Engineer: A tryptophan on a loop stands out in this site on RsfS, a ribosomal silencing factor from Spirochaetota. Our binder is a nanobody, and both chains are numbered sequentially.

Target: MEKTVSLRDAAVQLGKLVQDHKGVDVVVLDVTGRNSWADYFVIATVTSGAHSRGLQKNIYEQLKALDLEIHPARRKLPDGDEWTLIDLGPVIVHLMTPMARGFYDLEKLWFGAPNLLAE

Starting binder: QVQLQESGGGLVQPGGSLRLSCAASGSISDVIISGWYRQAPGKQREPVAISWGPDATNYAEPVKGRFTISRDNAQNKVYLQMNSLKPEDTAVYYCWLLREDDPAASWGQGTQVTVSS

How do they meet?

Analyst: That tryptophan is the target's Trp37, which touches the binder's CDR2 loop. The binder's other loops and framework cover the target's Trp83 and a helical stretch from Phe103 to Leu109. Every structure and change in binding here is computed, with nothing measured.

Engineer: With the starting binder as the reference, will the target be bound less tightly after N58Y+A105I?

Analyst: Yes, far less tightly, by prediction. In CDR2, Asn58 hydrogen-bonds to the target's Asn35 and Trp37, while Ala105 in CDR3 rests on the target's Tyr104. Both replacements are bulkier and may crowd these contacts, but no reliable pose emerges.

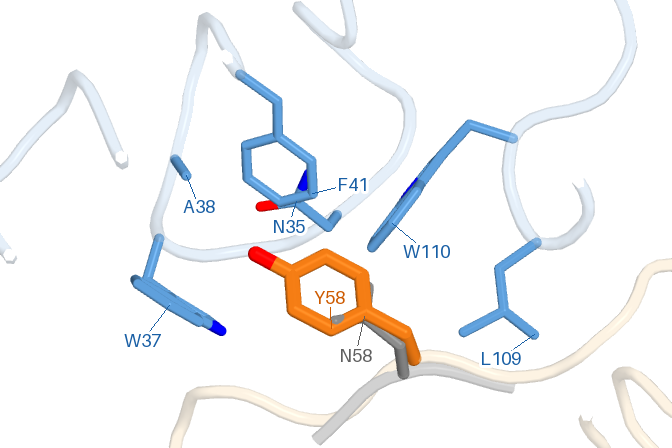
N58Y beside the target's Asn35, Trp37 and Trp110, with the old side chain gray, the new one orange and target residues blue. In every panel, a dashed line is a polar contact in that particular model; the text follows the consensus of the predictions, so the two can differ.

Engineer: Suppose I say A56I+N58F would impair recognition of the target. True?

Analyst: True, severe impairment is predicted. Both original CDR2 residues lie against the target's Trp37, and phenylalanine cannot make asparagine's side-chain hydrogen bonds. The docking is uncertain, so neither substitution can be singled out.

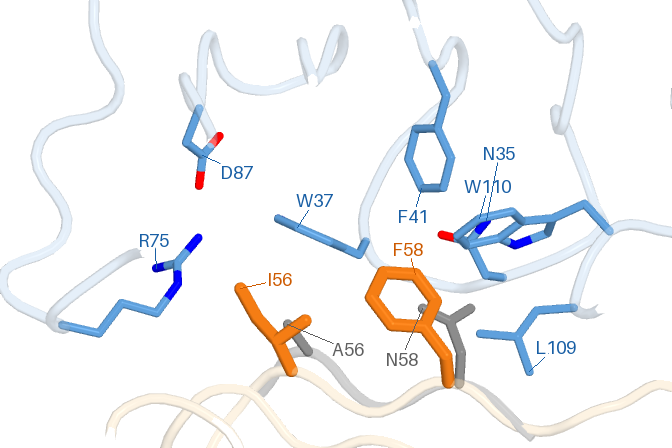
A56I+N58F with the target's Asn35, Trp37 and Arg75.

Engineer: Might W52I+D55A be expected to bind more poorly?

Analyst: Yes, much poorer binding is expected, with no dependable pose. The binder's Trp52 spans the target's Trp37, Trp83, Leu85, His94 and Leu106, whereas Asp55 only grazes Trp37. Isoleucine probably cannot fill that space, though both CDR2 substitutions may contribute.

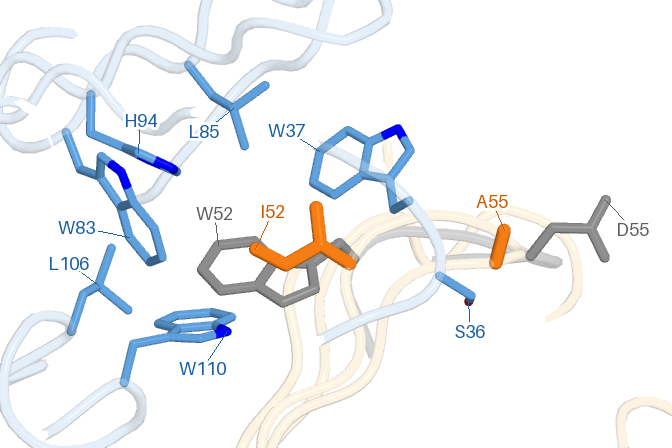
W52I+D55A with the target's Trp37, Trp83, His94 and Leu106.

Engineer: Does S34M+A105V weaken or strengthen the association?

Analyst: It weakens it sharply in the prediction. Ser34 in CDR1 has no lasting target contact, and Ala105 again gives way to a branched residue beside the target's Tyr104. Crowding is plausible, but the placement is too uncertain to confirm it.

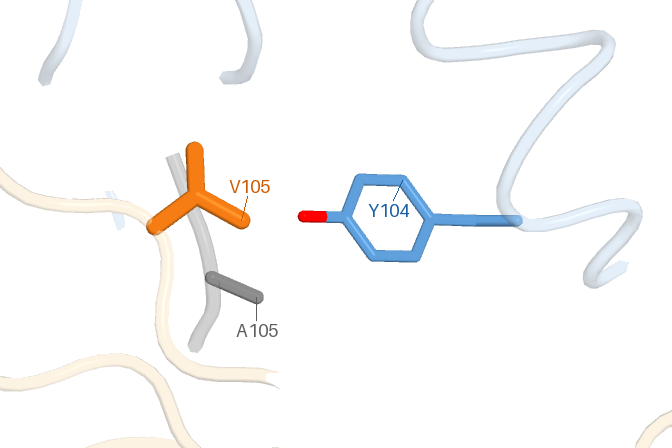
A105V laid onto the earlier design's pose, beside the target's Tyr104.

Engineer: Will the target be held less tightly after D55E+N58H?

Analyst: Yes, the predicted hold is looser. Glutamate keeps the charge at binder position 55, while histidine puts a ring where Asn58 bonds to the target's loop. The ring may fit badly, although no trustworthy pose shows this.

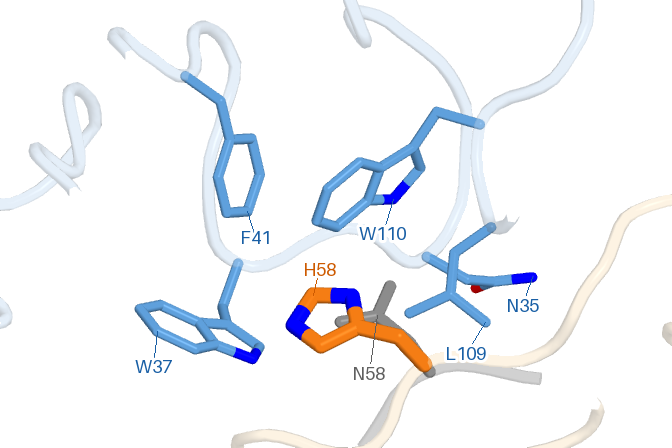
N58H near the target's Asn35, Trp37 and Trp110.

Engineer: T57I+P103E would impair recognition. True?

Analyst: Not true; predicted recognition improves, and this design becomes the reference. CDR2 position 57 brushes the target's Trp37 before and after. CDR3 position 103 loses its faint touch on the target's Glu82, and the binder's Leu98 leaves Trp83. These contacts do not explain the gain.

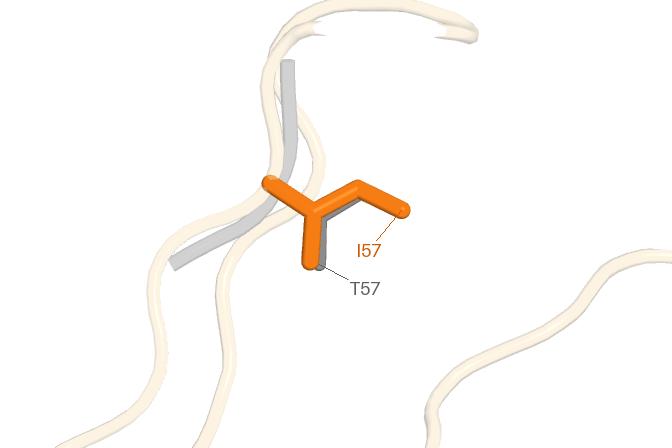
T57I, with no target residue close enough to draw.

Engineer: Should we expect poorer binding from I50L+W96F?

Analyst: Yes, poorer binding is expected. CDR2 position 50 still meets the target's Leu109, but Phe96 in CDR3 keeps only Tyr104, where tryptophan also reached Trp83. The binder's Trp52 loses Trp83 and Leu106 too, suggesting a looser hydrophobic core.

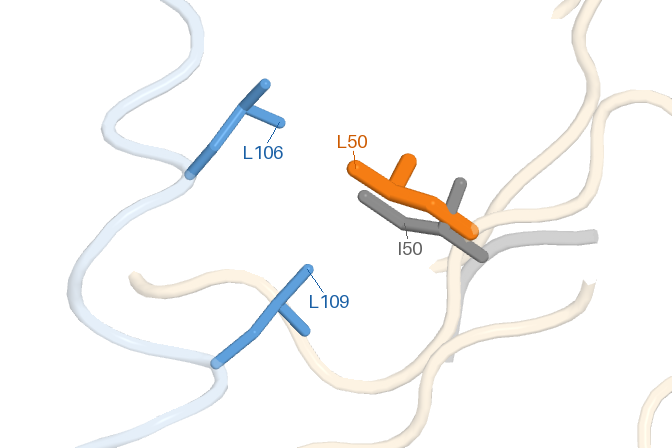
I50L beside the target's Leu106 and Leu109.

Engineer: Does D55G+Y59W weaken or strengthen the association?

Analyst: It greatly weakens the modelled association. Gly55 loses a light touch on the target's Trp37, and position 59 still only skims Leu109. The binder shifts and its Asn58 loses the hydrogen bond to Trp37, perhaps because CDR2 changes shape.

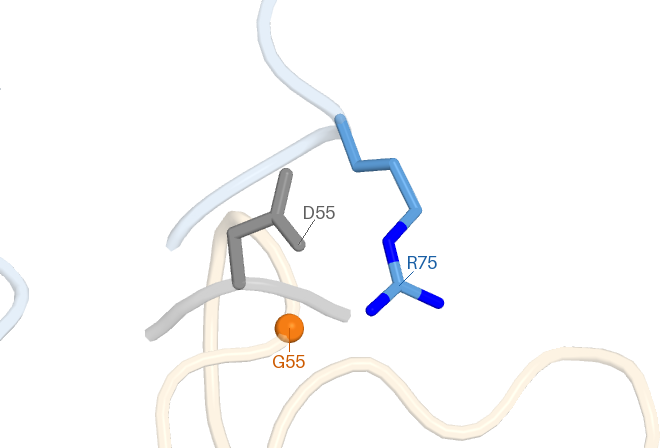
D55G near the target's Arg75.

Engineer: Will the target be bound less tightly after A56T?

Analyst: Yes, less tightly in the model. Threonine lies against the target's Trp37 as alanine does, and the binder's Gln44 even gains a hydrogen bond to Lys108. The contacts leave the loss unexplained, though a polar, branched side chain may suit this spot poorly.

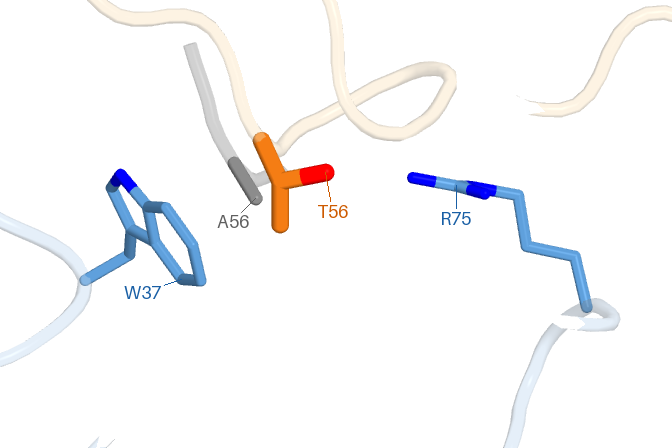
A56T beside the target's Trp37 and Arg75.

Engineer: And the claim that A56E+W96Y would impair recognition?

Analyst: True, the predicted impairment is large. Glu56 keeps the target's Trp37 and adds a salt bridge to Arg74, but Tyr96 loses tryptophan's contacts with Trp83 and Tyr104. The new charge pair apparently cannot make up for the lost packing.

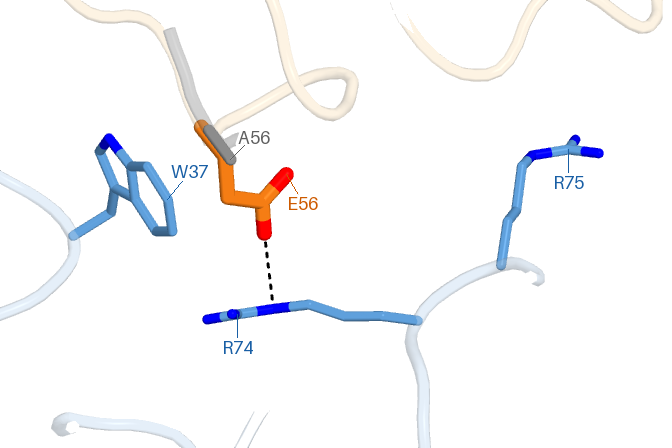
A56E with the target's Trp37, Arg74 and Arg75.

Engineer: Might I33K bind more poorly?

Analyst: Yes, it should bind far more poorly, and no convincing pose is found. Ile33 in CDR1 sits against the target's Pro78 and Trp83. Burying a charge on that nonpolar patch is probably costly.

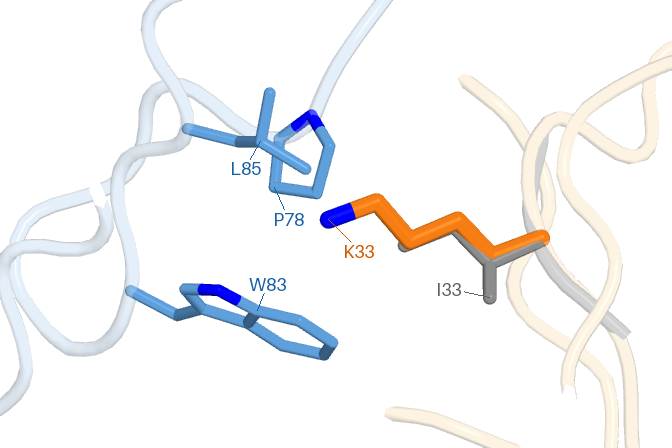
I33K laid onto the earlier design's pose, near the target's Pro78, Trp83 and Leu85.

Engineer: Which way does I33A+N58S move the association?

Analyst: It strengthens it in the prediction, giving a new reference. Ala33 keeps the target's Trp83 and gives up Pro78, which the binder's Trp52 now reaches. Ser58 hydrogen-bonds to both Asn35 and Trp37 of the target, where the previous reference's asparagine bonds only to Trp37. Smaller side chains may let the binder settle closer.

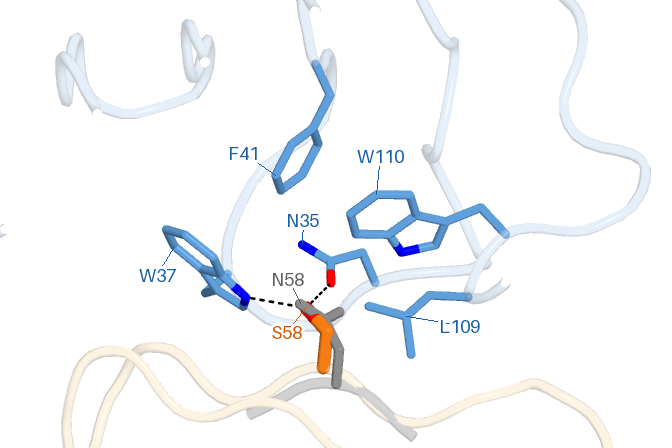
N58S with the target's Asn35, Trp37 and Trp110.

Engineer: Will the target be bound less tightly after the reversal S58N?

Analyst: Yes, far less tightly, as computed. Asparagine touches more target residues but loses the hydrogen bond to Asn35, and the binder's bonds from Gln44 to Lys108 and from Trp52's backbone to Arg75 also go. This isolates serine's value, at least alongside Ala33.

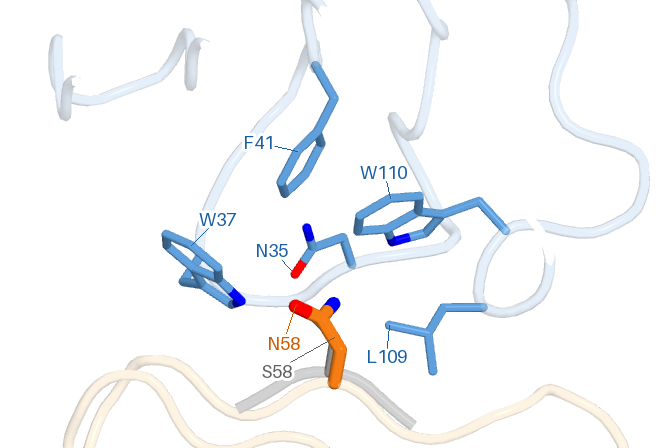
S58N with the target's Asn35, Trp37 and Leu109.

Engineer: I50F+Y59S would impair recognition. True?

Analyst: True, heavy impairment is predicted, without a credible pose. The binder's Ile50 nestles against the target's Leu109, which Tyr59 hardly reaches. A ring may overfill position 50, or losing the tyrosine may unsettle CDR2.

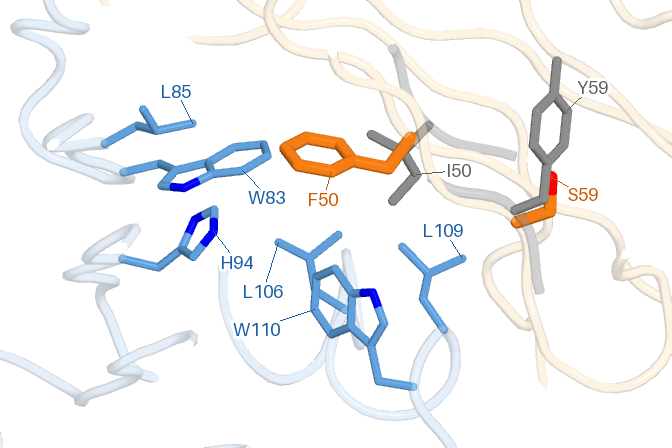
I50F+Y59S with the target's Leu106, Leu109 and Trp110.

Engineer: Might I50V+E103V be expected to bind more poorly?

Analyst: Yes, much poorer binding is expected. Valine shortens the side chain facing the target's Leu109, and the binder's Glu103 has only a marginal contact with Glu82 to lose. Position 50 may need isoleucine's exact shape, but the pose is unresolved and the substitutions come together.

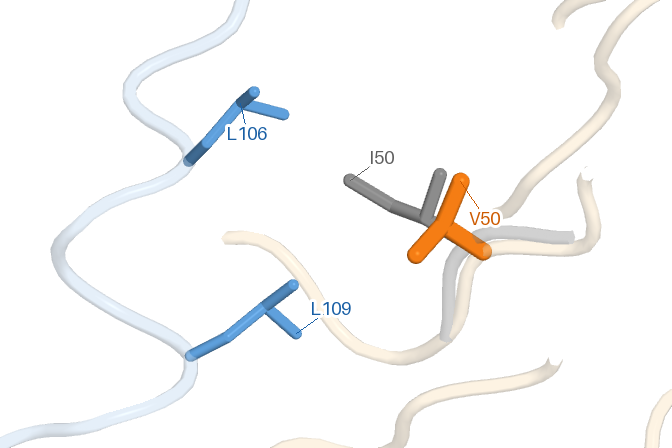
I50V laid onto the earlier design's pose, near the target's Leu106 and Leu109.

Engineer: Does A56M weaken or strengthen the association?

Analyst: It strengthens the computed association and becomes the reference. Methionine keeps the target's Trp37 and also reaches Leu77, so a long, flexible, nonpolar chain seems to fit where threonine does not. Contacts change elsewhere too, with the binder's Tyr37 trading the target's Tyr104 for Phe103.

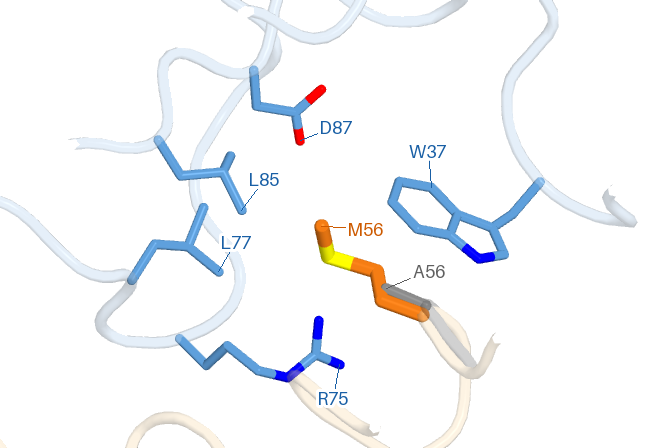
A56M with the target's Trp37, Arg75 and Leu77.

Engineer: Will the target be held less tightly after S34M+S58N?

Analyst: Yes, the predicted hold is much looser. Met34, like serine, makes no stable target contact. Asn58 again loses the hydrogen bond to the target's Asn35, and the binder's Ala33 leaves Trp83. This agrees with S58N alone, leaving the share of Met34 unclear.

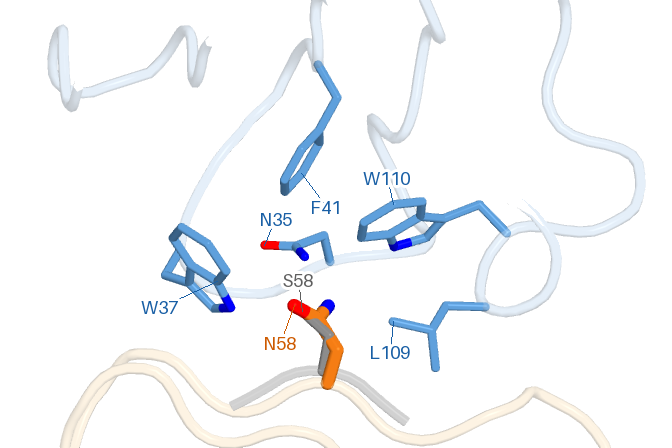
S58N near the target's Asn35, Trp37 and Trp110.

Engineer: Is it true that E100A+A105D would impair recognition?

Analyst: It is; predicted recognition falls steeply. In CDR3, Ala100 loses glutamate's salt bridge to the target's Lys76. Asp105 gains a hydrogen bond to the target's Tyr104 but loses Phe103, and a charge may sit badly among those rings. Either substitution could be responsible.

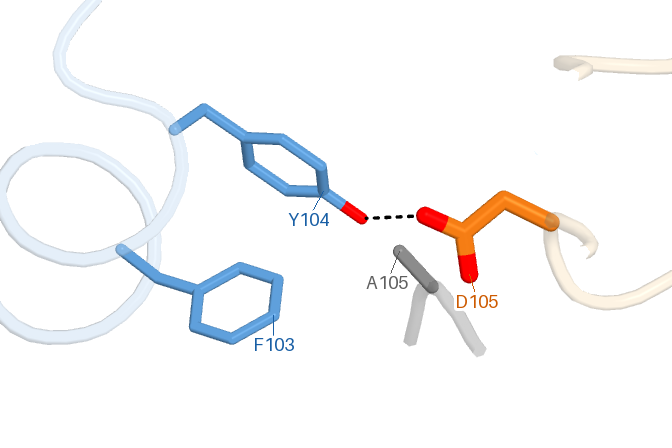
A105D beside the target's Phe103 and Tyr104.

Engineer: Might D55Y bind more poorly?

Analyst: Yes, it should bind far more poorly. In this reference, Asp55 forms salt bridges with the target's Arg74 and Arg75. Tyrosine removes the charge and adds bulk, a likely cause, although the variant has no well-defined pose.

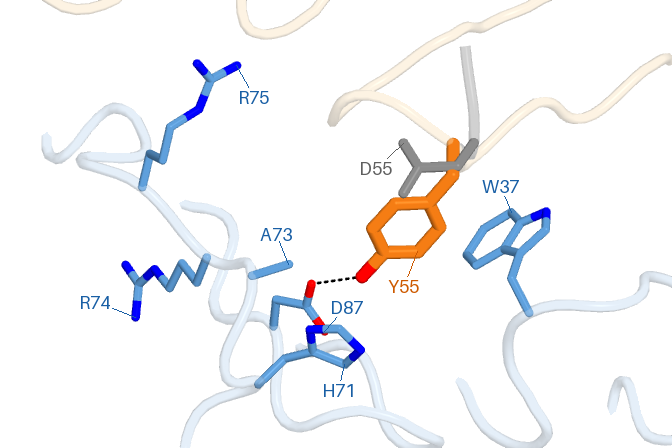
D55Y with the target's Trp37, Arg74 and Arg75.

Engineer: Which design comes out best overall?

Analyst: The one carrying I33A+A56M+T57I+N58S+P103E. It has a confidently modelled interface and is predicted to bind far better than the start.

Its sequence: QVQLQESGGGLVQPGGSLRLSCAASGSISDVIASGWYRQAPGKQREPVAISWGPDMISYAEPVKGRFTISRDNAQNKVYLQMNSLKPEDTAVYYCWLLREDDEAASWGQGTQVTVSS

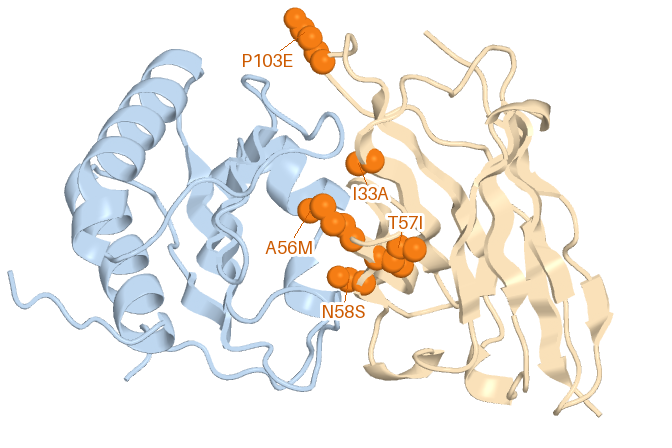
The whole final complex, with the target pale blue, the binder pale orange and side chains that differ from the start as orange spheres.

Engineer: What does this target want from a binder?

Analyst: The predictions favor a hydrophobic core, with the binder's Trp52 and Trp96 on the target's Trp83, Ile50 on Leu106 and Leu109, and framework residues Tyr37, Arg45 and Trp107 around Phe103. Beside the target's Trp37, they favor a long nonpolar Met56 and a small, hydrogen-bonding Ser58, accompanied by Ala33 in CDR1. At the rim, the binder's Asp55 and Glu100 pair with the target's Arg74, Arg75 and Lys76.

They argue against lysine at binder position 33, tyrosine at 55, threonine at 56 and a return to asparagine at 58. Rings at 58, larger residues at 105 and replacements at 50, 52 or 96 also look best avoided, though that evidence comes only from paired substitutions.